# Nanobody binding to a bacterial class I glutamine amidotransferase

The target is a bacterial class I glutamine amidotransferase, possibly a single domain of it. The site comprises loops rich in nonpolar side chains, a strand tyrosine, and helices bearing several charges.

Target sequence: MNPAPFLILETGRPVPSLRRYGRFPHWIRVAAGLEEHETVVVDVEHGGALPDPHGFAGVLVTGSAAFVTDHAEWSERSAAWLRQTAHDDLPVFGICYGHQLLAHALGGEVAYNPAGRESGTIELELQPQAAQDPLFQGLPQHFAAHATHLQTVLRAPDGAEVLARSPLDGCHAFRWGRQAWGVQFHPEFATHHMRGYVRARADCIGRHGGCARSIERAVSAAPLARQLLRRFVRQARLSSAQPVAKQG

Starting nanobody: QVQLVESGGGLVQTGGSLRLSCAASGRTFSRYNMGWFRQAPGKEREFVSSIMKDGGITFYANSVKGRFTISRDNAKNTVYLQMNSLKAEDTAVYYCAAVELGSDFYDPPEGYDYWGQGTQVTVSS

Computed backbone of the complex, before any changes:
């Protein structure tokens, strides 16, 4: 019996200087402990067709340099698809752009972050409701994560539970329903990915009041944030093995 | 497609002010993120300012922050750059640029699809 694969919606590419390390689906597979044959990748930005989600154990949505607020045609099609997927109670995990896209799909509000660009290895603070969340339970109240983003979820969707925040971003993680998660940070980043992003964005960081050299020096491992991807895979497989019965 | 035409350039003394305009035609202006760039002789084109299509979010190069103000009027299909406290280093050809689908590195010229012909700003002592 072959377990159902995970679907990865690819919404963008890493900065060019990190291309030698592969693309976001590869970074996700490494962090999540998934083999290539255990995933199906759809490049939604470049015309990939959105499949029926019900054949997959779960859905992951990558980051992107694109802006959700630009309402690109491929982005709006993906949002409508994600809305239905989440309402059907399929496991979803959105990362950075994917977090924002999921929030937008479910009626939340995405905008440019009033606090500016957040970059580097930052400290997350778990909210009280995270103690009962299937992915976040048992994590310490404070832990490190890698972030690189200019936009934010200003308001989580109605009915969502906000699970984490940072000093610069009040909705760093949320869950909607039983198993639709979004995280603003990058659990798929290793330290060399985060340093590469700080270097690639150094001019933008400076224009938003940051110091790229200091941020790069402060980059450190974020193993607990990275662990969330393995937790999602495990949770999605358990849910897939014990599906809720549907009325025909 | 969108066409962009800059105007308002000219000769001005140090400490003076100019207001640049960029008129857009062809496609719905409100769908575009807009930017201003400048190029001095012998230098590469550099970012000056940008304004997002949602109208409330602006970005500025450090060299112009506090002196320049970008704004847009969607009803007139126009983006403006108010330039105050001008310095000799502000002398350049100023270009208007547009892109429908932006990127989180809005600074590079490669992120913009449409460009105007430029308008000369010369700041003399």
């Amino acid at each position: 019996m072959n377990p159902a694969p995970f679907l990865i919606l690819e919404t963008g590419r890493p900065v060019p200087s990190l291309r030698r390390y592969g693309r976001f689906p590869h970074w996700i597979r490494v962090a999540a402990g998934l083999e290539e044959h255990e995933t199906v990748v759809v490049d939604v930005e470049h015309g990939g067709a959105l499949p029926d989600p019900h054949g997959f154990a779960g859905v992951l949505v990558t980051g992107s340099a694109a802006f959700v607020t630009d309402h690109a045609e491929w982005s709006e099609r993906s949002a409508a698809w994600l809305r239905q997927t989440a309402h059907d109670d399929l496991p979803v995990f959105g990362i950075c752009y994917g977090h924002q896209l999921l929030a937008h799909a479910l009626g939340g509000e995405v905008a440019y972050n009033p606090a500016g660009r957040e970059s580097g290895t930052i400290e997350l603070e778990l909210q009280p409701q995270a103690a009962q969340d299937p992915l976040f339970q048992g994590l310490p109240q404070h832990f490190a994560a890698h972030a690189t983003h200019l936009q934010t979820v200003l308001r989580a969707p109605d009915g969502a539970e906000v699970l984490a925040r940072s000093p610069l971003d009040g909705c760093h993680a949320f869950r909607w329903g039983r198993q639709a998660w979004g995280v603003q940070f990058h659990p798929e980043f290793a330290t060399h990915h985060m340093r590469g992003y700080v270097r690639a964005r150094a001019d933008c960081i400076g224009r938003h009041g940051g110091c790229a050299r200091s941020i790069e020096r402060a980059v450190s491992a974020a193993p607990l944030a990275r662990q969330l991807l393995r937790r999602f895979v495990r949770q999605a497989r358990l849910s897939s093995a014990q599906p809720v019965a549907k009325q025909g | 497609q969108v066409q962009l035409v800059e105007s308002g350039g000219g000769l001005v003394q140090t400490g003076g002010s100019l207001r640049l305009s960029c008129a857009a035609s062809g496609r719905t202006f409100s769908r575009y993120n807009m930017g201003w760039f400048r190029q001095a002789p012998g230098k590469e084109r550099e970012f000056v300012s940008s304004i997002m299509k949602d109208g409330g979010i602006t970005f500025y190069a450090n060299s112009v922050k506090g002196r320049f103000t970008i704004s847009r009027d969607n009803a007139k299909n126009t983006v403006y750059l108010q330039m105050n406290s001008l310095k000799a280093e502000d002398t350049a050809v100023y270009y208007c640029a547009a892109v429908e689908l932006g990127s989180d590195f809005y600074d590079p010229p490669e992120g913009y699809d449409y460009w105007g012909q430029g308008t000369q700003v010369t700041v003399s002592s």

All structures and outcomes here are model-based predictions, untested by experiment. Numbering is sequential along each chain rather than by an antibody scheme. Replacements are always in the binder, and each candidate is built on the baseline, the best design so far.

## Phenylalanine in place of Leu101 and Tyr106, isoleucine in place of Phe105

These CDR3 residues have no assignable contacts, because the starting design lacks a reliable pose. The replacements are expected to raise affinity, and the candidate becomes the baseline.

Phe101 now rests on target Ala72, Ile105 on Arg201 and Phe106 on Leu150. Nonpolar packing probably helps seat the loop, though no single replacement can be credited.

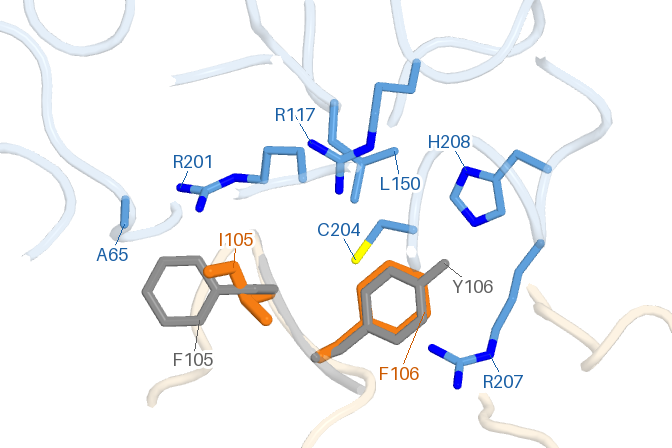
Phe106 and Ile105 near target Leu150, Arg201 and Cys204, with old side chains gray, new ones orange and target residues blue. The close-ups each come from a single predicted structure, whose polar contacts are dashed; some don't hold up in repeat predictions, and the text doesn't count them.

## Aspartate in place of Asn33 and Pro108, lysine in place of Thr58, phenylalanine in place of Ile105

Asn33 in CDR1 hydrogen-bonds to target Asp70, and Ile105 touches Arg201. Thr58 (CDR2) and Pro108 (CDR3) make no lasting contact. Per the model, these replacements probably boost affinity, and all four carry forward.

Phe105 reaches target Val15 and Ala65 as well as Arg201, binder Ser103 gains Ala65, and Lys58 and Asp108 stay unengaged. The ring's broader packing may outweigh two costs: Asp33 faces the like charge of target Asp70, and binder Phe59 and Asn62 lose contacts around target Arg207.

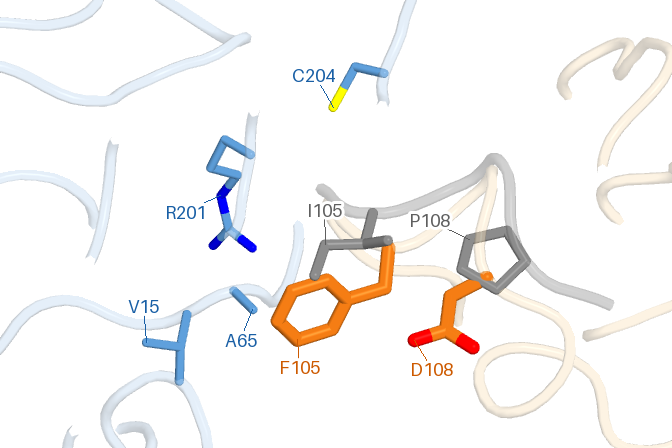
Phe105 and Asp108, shown with target Val15, Ala65 and Arg201.

## Valine in place of Phe59, tryptophan in place of Phe101, glutamate in place of Phe106 and Asp107

Phe59 (CDR2) and Phe106 touch target Leu150, Phe106 and Asp107 touch Cys204, and Phe101 meets Ala72. These replacements within the binding region are predicted to strongly disfavor binding, so the baseline stays.

No dependable pose emerges. Trading the two rings on Leu150 for a smaller side chain and a charge plausibly removes nonpolar cover.

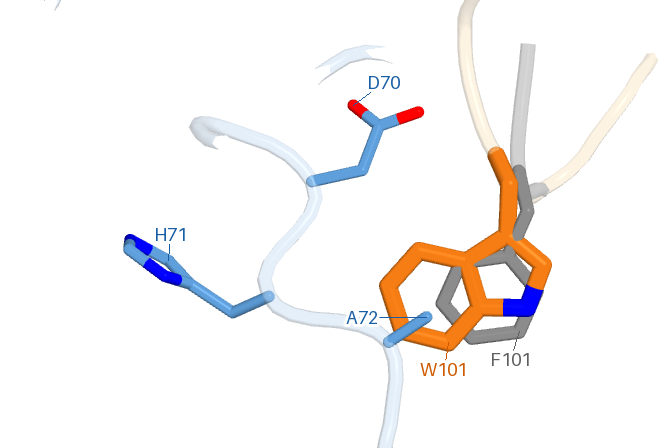
Trp101, overlaid on the baseline pose, near target Asp70, His71 and Ala72.

## Tryptophan in place of Phe101, asparagine in place of Asp104, tyrosine in place of Phe106

Phe101 covers target Ala72, and Phe106 covers Leu150 and Cys204. Asp104 in CDR3 salt-bridges Arg117 and lies against Ala65, with a hydrogen bond between their backbones. With these replacements applied, predicted binding is sharply reduced, and none is kept.

The pose becomes uncertain. Neutral asparagine cannot form the salt bridge, and the enlarged rings may fit poorly.

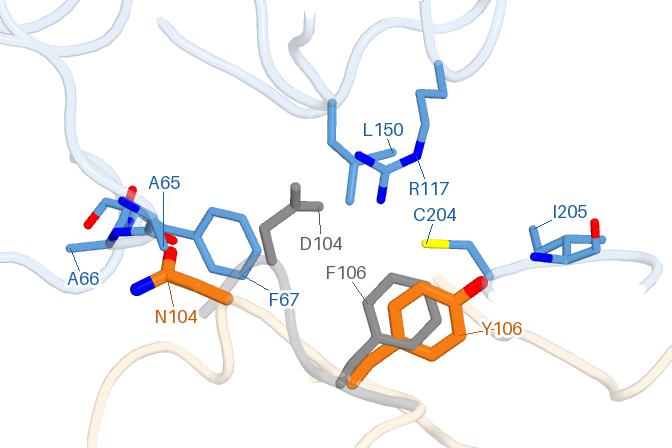
Asn104 and Tyr106, overlaid on the baseline pose, near target Ala65, Arg117 and Leu150.

## Leucine in place of Met52 and Phe101

Met52 in CDR2 leans on target Tyr112, and Phe101 on Ala72. Benchmarked against the baseline, this candidate ranks lower for predicted binding and is dropped.

Both leucines keep those partners, and binder Asp33 no longer sits near target Asp70. The contacts do not explain the decline.

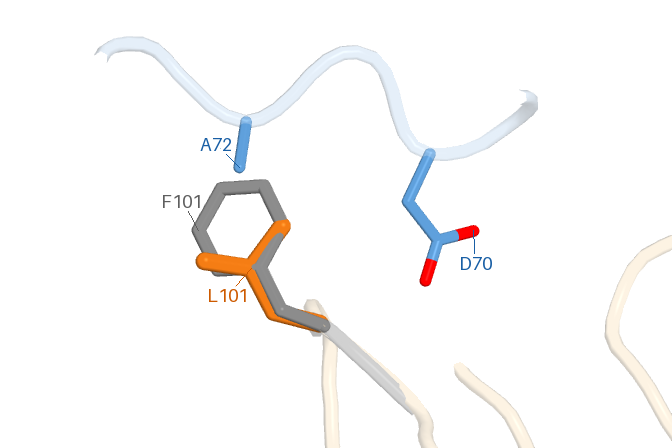
Leu101 beside target Asp70 and Ala72.

## Tryptophan in place of Phe101, serine in place of Gly102, glutamate in place of Asp104

Phe101 touches target Ala72, the Gly102 backbone in CDR3 hydrogen-bonds to Asp70, and Asp104 holds Ala65 and Arg117. Affinity is estimated to be far lower than that of the baseline, which stands.

The model cannot place this binder confidently. Glutamate keeps the charge, so added bulk is a likelier cause, particularly as Trp101 again accompanies a lost pose.

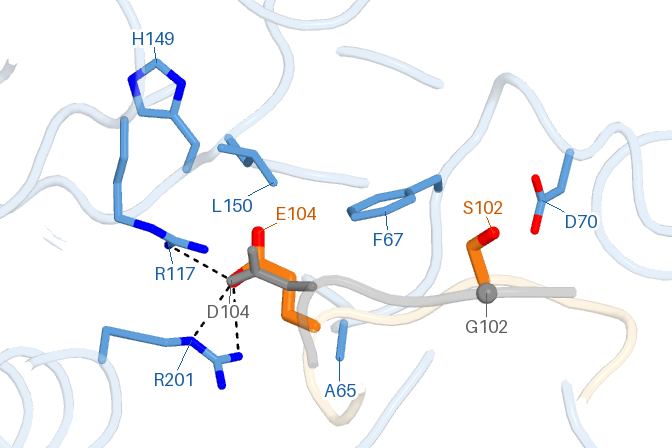
Glu104 and Ser102 with target Ala65, Asp70 and Arg117.

## Leucine in place of Met52 and Phe101, tyrosine in place of Phe106, threonine in place of Asp108

Met52 touches target Tyr112, Phe101 touches Ala72, and Phe106 touches Leu150 and Cys204, while Asp108 has no steady partner. The replacements are expected to lower affinity greatly and are discarded.

The pose is lost, although it survives the two leucines alone. That implicates Tyr106 or Thr108, more plausibly the tyrosine, whose hydroxyl may suit a nonpolar patch poorly.

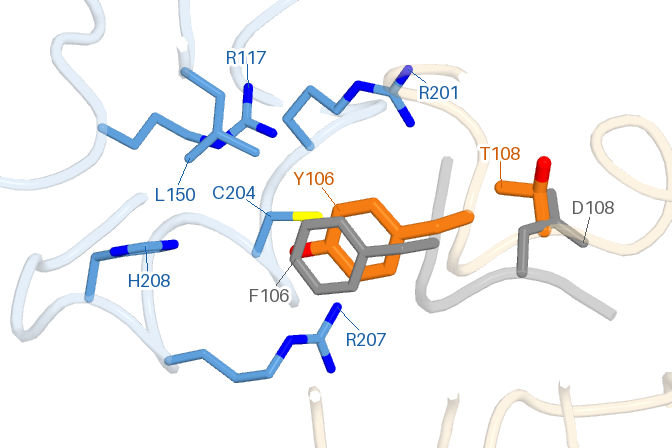
Tyr106 and Thr108, shown with target Leu150, Arg201 and Cys204.

## Isoleucine in place of Met52, serine in place of Asp54, tyrosine in place of Phe105 and Phe106

Met52 and Asp54 in CDR2 both meet target Tyr112. Phe105 contacts Val15, Ala65 and Arg201, and Phe106 contacts Leu150 and Cys204. Per the model, this set probably lowers affinity steeply, leaving the baseline unchanged.

No clear pose results. Burying hydroxyls without hydrogen-bond partners could be costly, though the CDR2 changes may contribute.

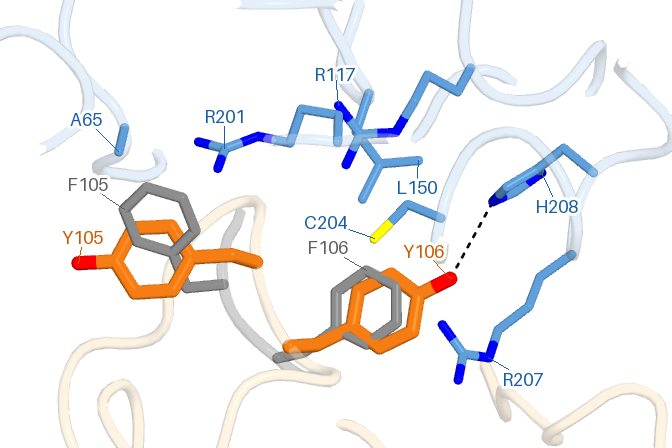
Tyr105 and Tyr106 near target Ala65, Leu150 and Arg201.

## Asparagine in place of Phe59 and Asp107, isoleucine in place of Ser103, valine in place of Phe106

Phe59 and Phe106 share target Leu150, Phe106 and Asp107 share Cys204, and Ser103 in CDR3 touches Ala65. These replacements are predicted to disfavor binding heavily and are not retained.

The binder has no trustworthy placement. Once more, both rings on Leu150 are gone, probably weakening the packing there.

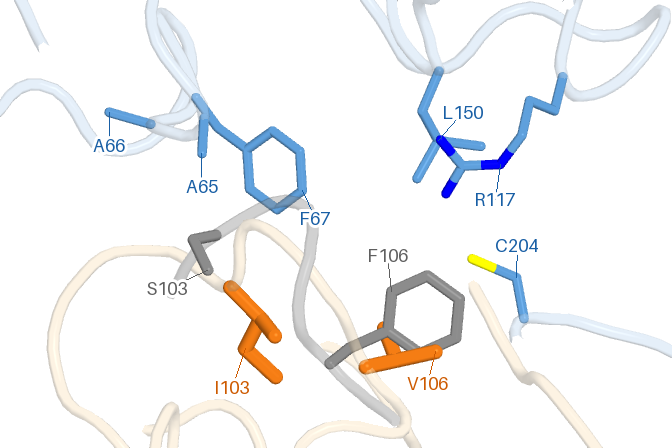
Ile103 and Val106, overlaid on the baseline pose, near target Ala65, Leu150 and Cys204.

## Valine in place of Phe101, aspartate in place of Gly102, tyrosine in place of Ser103

These consecutive residues contact target Ala72, Asp70 and Ala65, respectively. With the replacements applied, binding is presumably much reduced in the model, and the baseline holds.

The pose is unresolved. Asp102 would bring negative charge toward target Asp70, and tyrosine may overfill the serine's space.

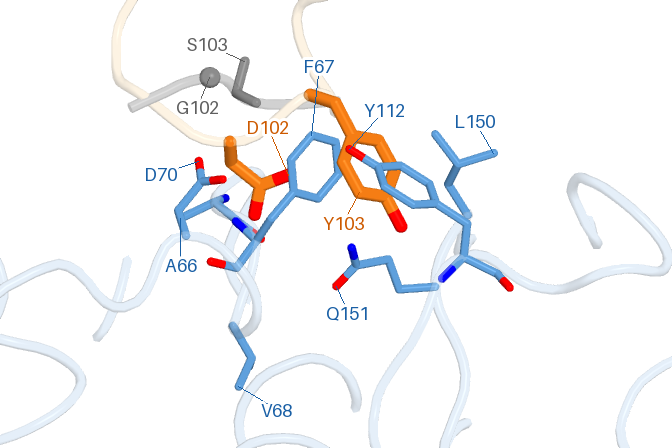
Tyr103 and Asp102, overlaid on the baseline pose, near target Phe67, Asp70 and Tyr112.

## Glutamate in place of Asp54, arginine in place of Asp104

Asp54 rests on target Tyr112, while Asp104 engages Ala65 and Arg117. Against the baseline, this candidate ranks far lower for predicted binding and is set aside.

No reliable pose remains. Charge reversal at 104 probably turns attraction to target Arg117 into repulsion.

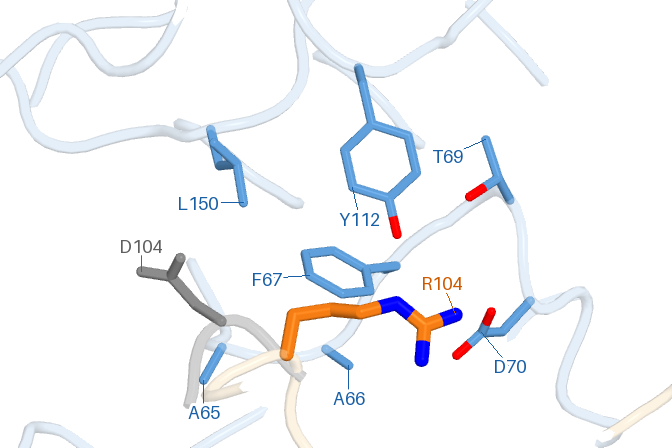
Arg104, overlaid on the baseline pose, with target Ala65, Phe67 and Asp70.

## Lysine in place of Met52, methionine in place of Gly102

Met52 lies against target Tyr112, and the Gly102 backbone bonds to Asp70. Affinity is estimated to be far higher than that of the baseline, and this candidate takes over.

Lys52 salt-bridges target Asp70, a link binder Lys53 gives up, while Met102 only grazes Phe67 and Asp70. Binder Asp104 gains target Phe67, and framework Asn62 and Lys65 gain Asp203 and Arg207, although Asp107 leaves Cys204. A better-placed positive charge and broader contact may explain the gain, but neither replacement is tried alone.

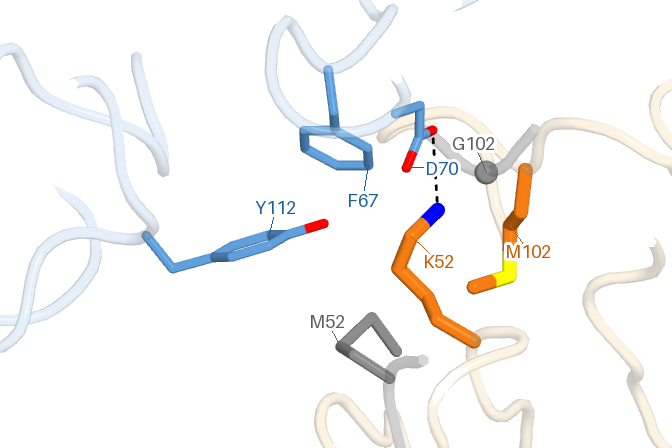
Lys52 and Met102 near target Phe67, Asp70 and Tyr112.

## Tryptophan in place of Ile57, asparagine in place of Ser103, glutamate in place of Asp104, leucine in place of Phe105

Ile57 in CDR2 touches target Tyr112, and Ser103 touches Ala65. Asp104 engages Ala65, Phe67, Arg117 and Arg201, and Phe105 now spans Pro14, Val15, Pro16 and Ala65. The replacements are expected to lower affinity substantially and are not adopted.

Trp57, Asn103 and Glu104 keep their partners, and Glu104 adds a hydrogen bond to the target's Leu150 backbone. Leu105, however, reaches only Arg201, and the framework's packing on Asp203 and Arg207 disappears. This lost packing is a likely cause.

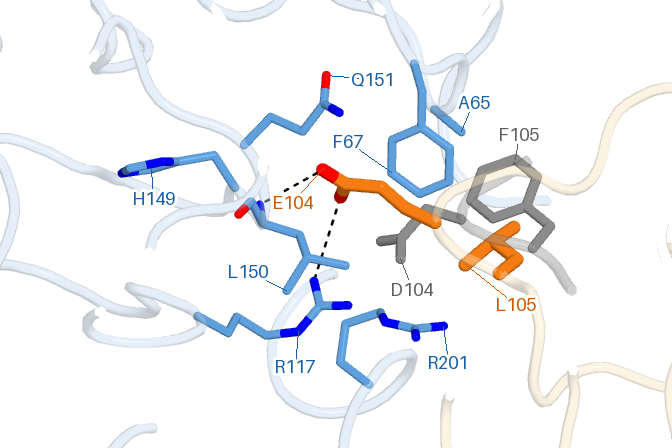
Glu104 and Leu105 near target Ala65, Arg117 and Arg201.

## Leucine in place of Asp104, methionine in place of Phe106

Asp104 salt-bridges target Arg117 and contacts Ala65, Phe67 and Arg201, while Phe106 rests on Cys204. Per the model, the pair probably lowers affinity severely, and the baseline stays.

The pose is again indeterminate. Leucine cannot pair with Arg117, and flexible methionine may substitute poorly for a flat ring.

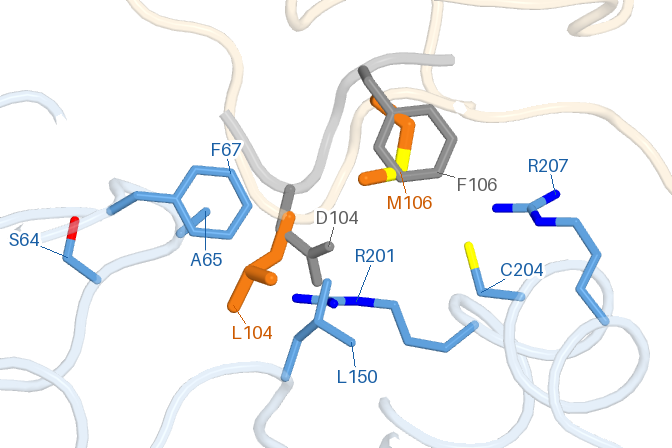
Leu104 and Met106 near target Ala65, Phe67 and Cys204.

## The resulting design and the target's preferences

The best design is the candidate that introduces Lys52 and Met102. It has a confidently modelled interface and far better predicted binding than the start.

Final nanobody: QVQLVESGGGLVQTGGSLRLSCAASGRTFSRYDMGWFRQAPGKEREFVSSIKKDGGIKFYANSVKGRFTISRDNAKNTVYLQMNSLKAEDTAVYYCAAVEFMSDFFDDPEGYDYWGQGTQVTVSS

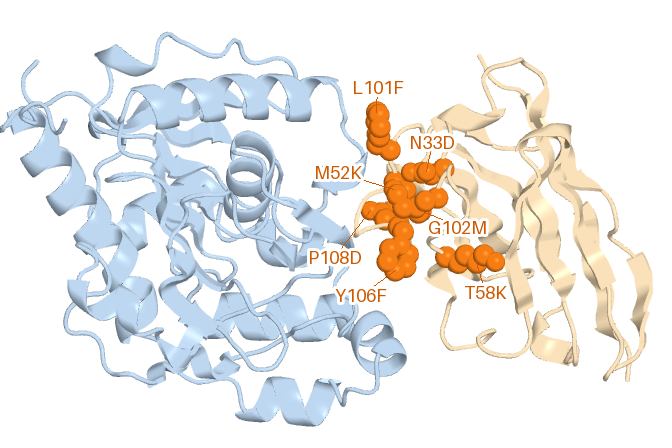
The final complex, with the target pale blue, the binder pale orange and side chains differing from the start as orange spheres.

The predictions favor a CDR3 with phenylalanines at 101 (on target Asp70 and Ala72), 105 (on Pro14 to Pro16 and Ala65) and 106 (on Cys204). Among them, small Ser103 meets Ala65 and Asp104 pairs with Arg117, while the adjoining Asp107 pairs with Arg201. In CDR2, they favor lysine at 52 facing target Asp70, with nonpolar Ile57 and Phe59 on Tyr112 and Leu150. Framework Asn62 and Lys65 extend the interface to target Asp203 and Arg207.

They disfavor tryptophan at 101, smaller aliphatic side chains at 101 or 105, and every alternative tried to Asp104 or Phe106, even the similar glutamate and tyrosine. Because replacements come in groups, each single-position preference remains an inference.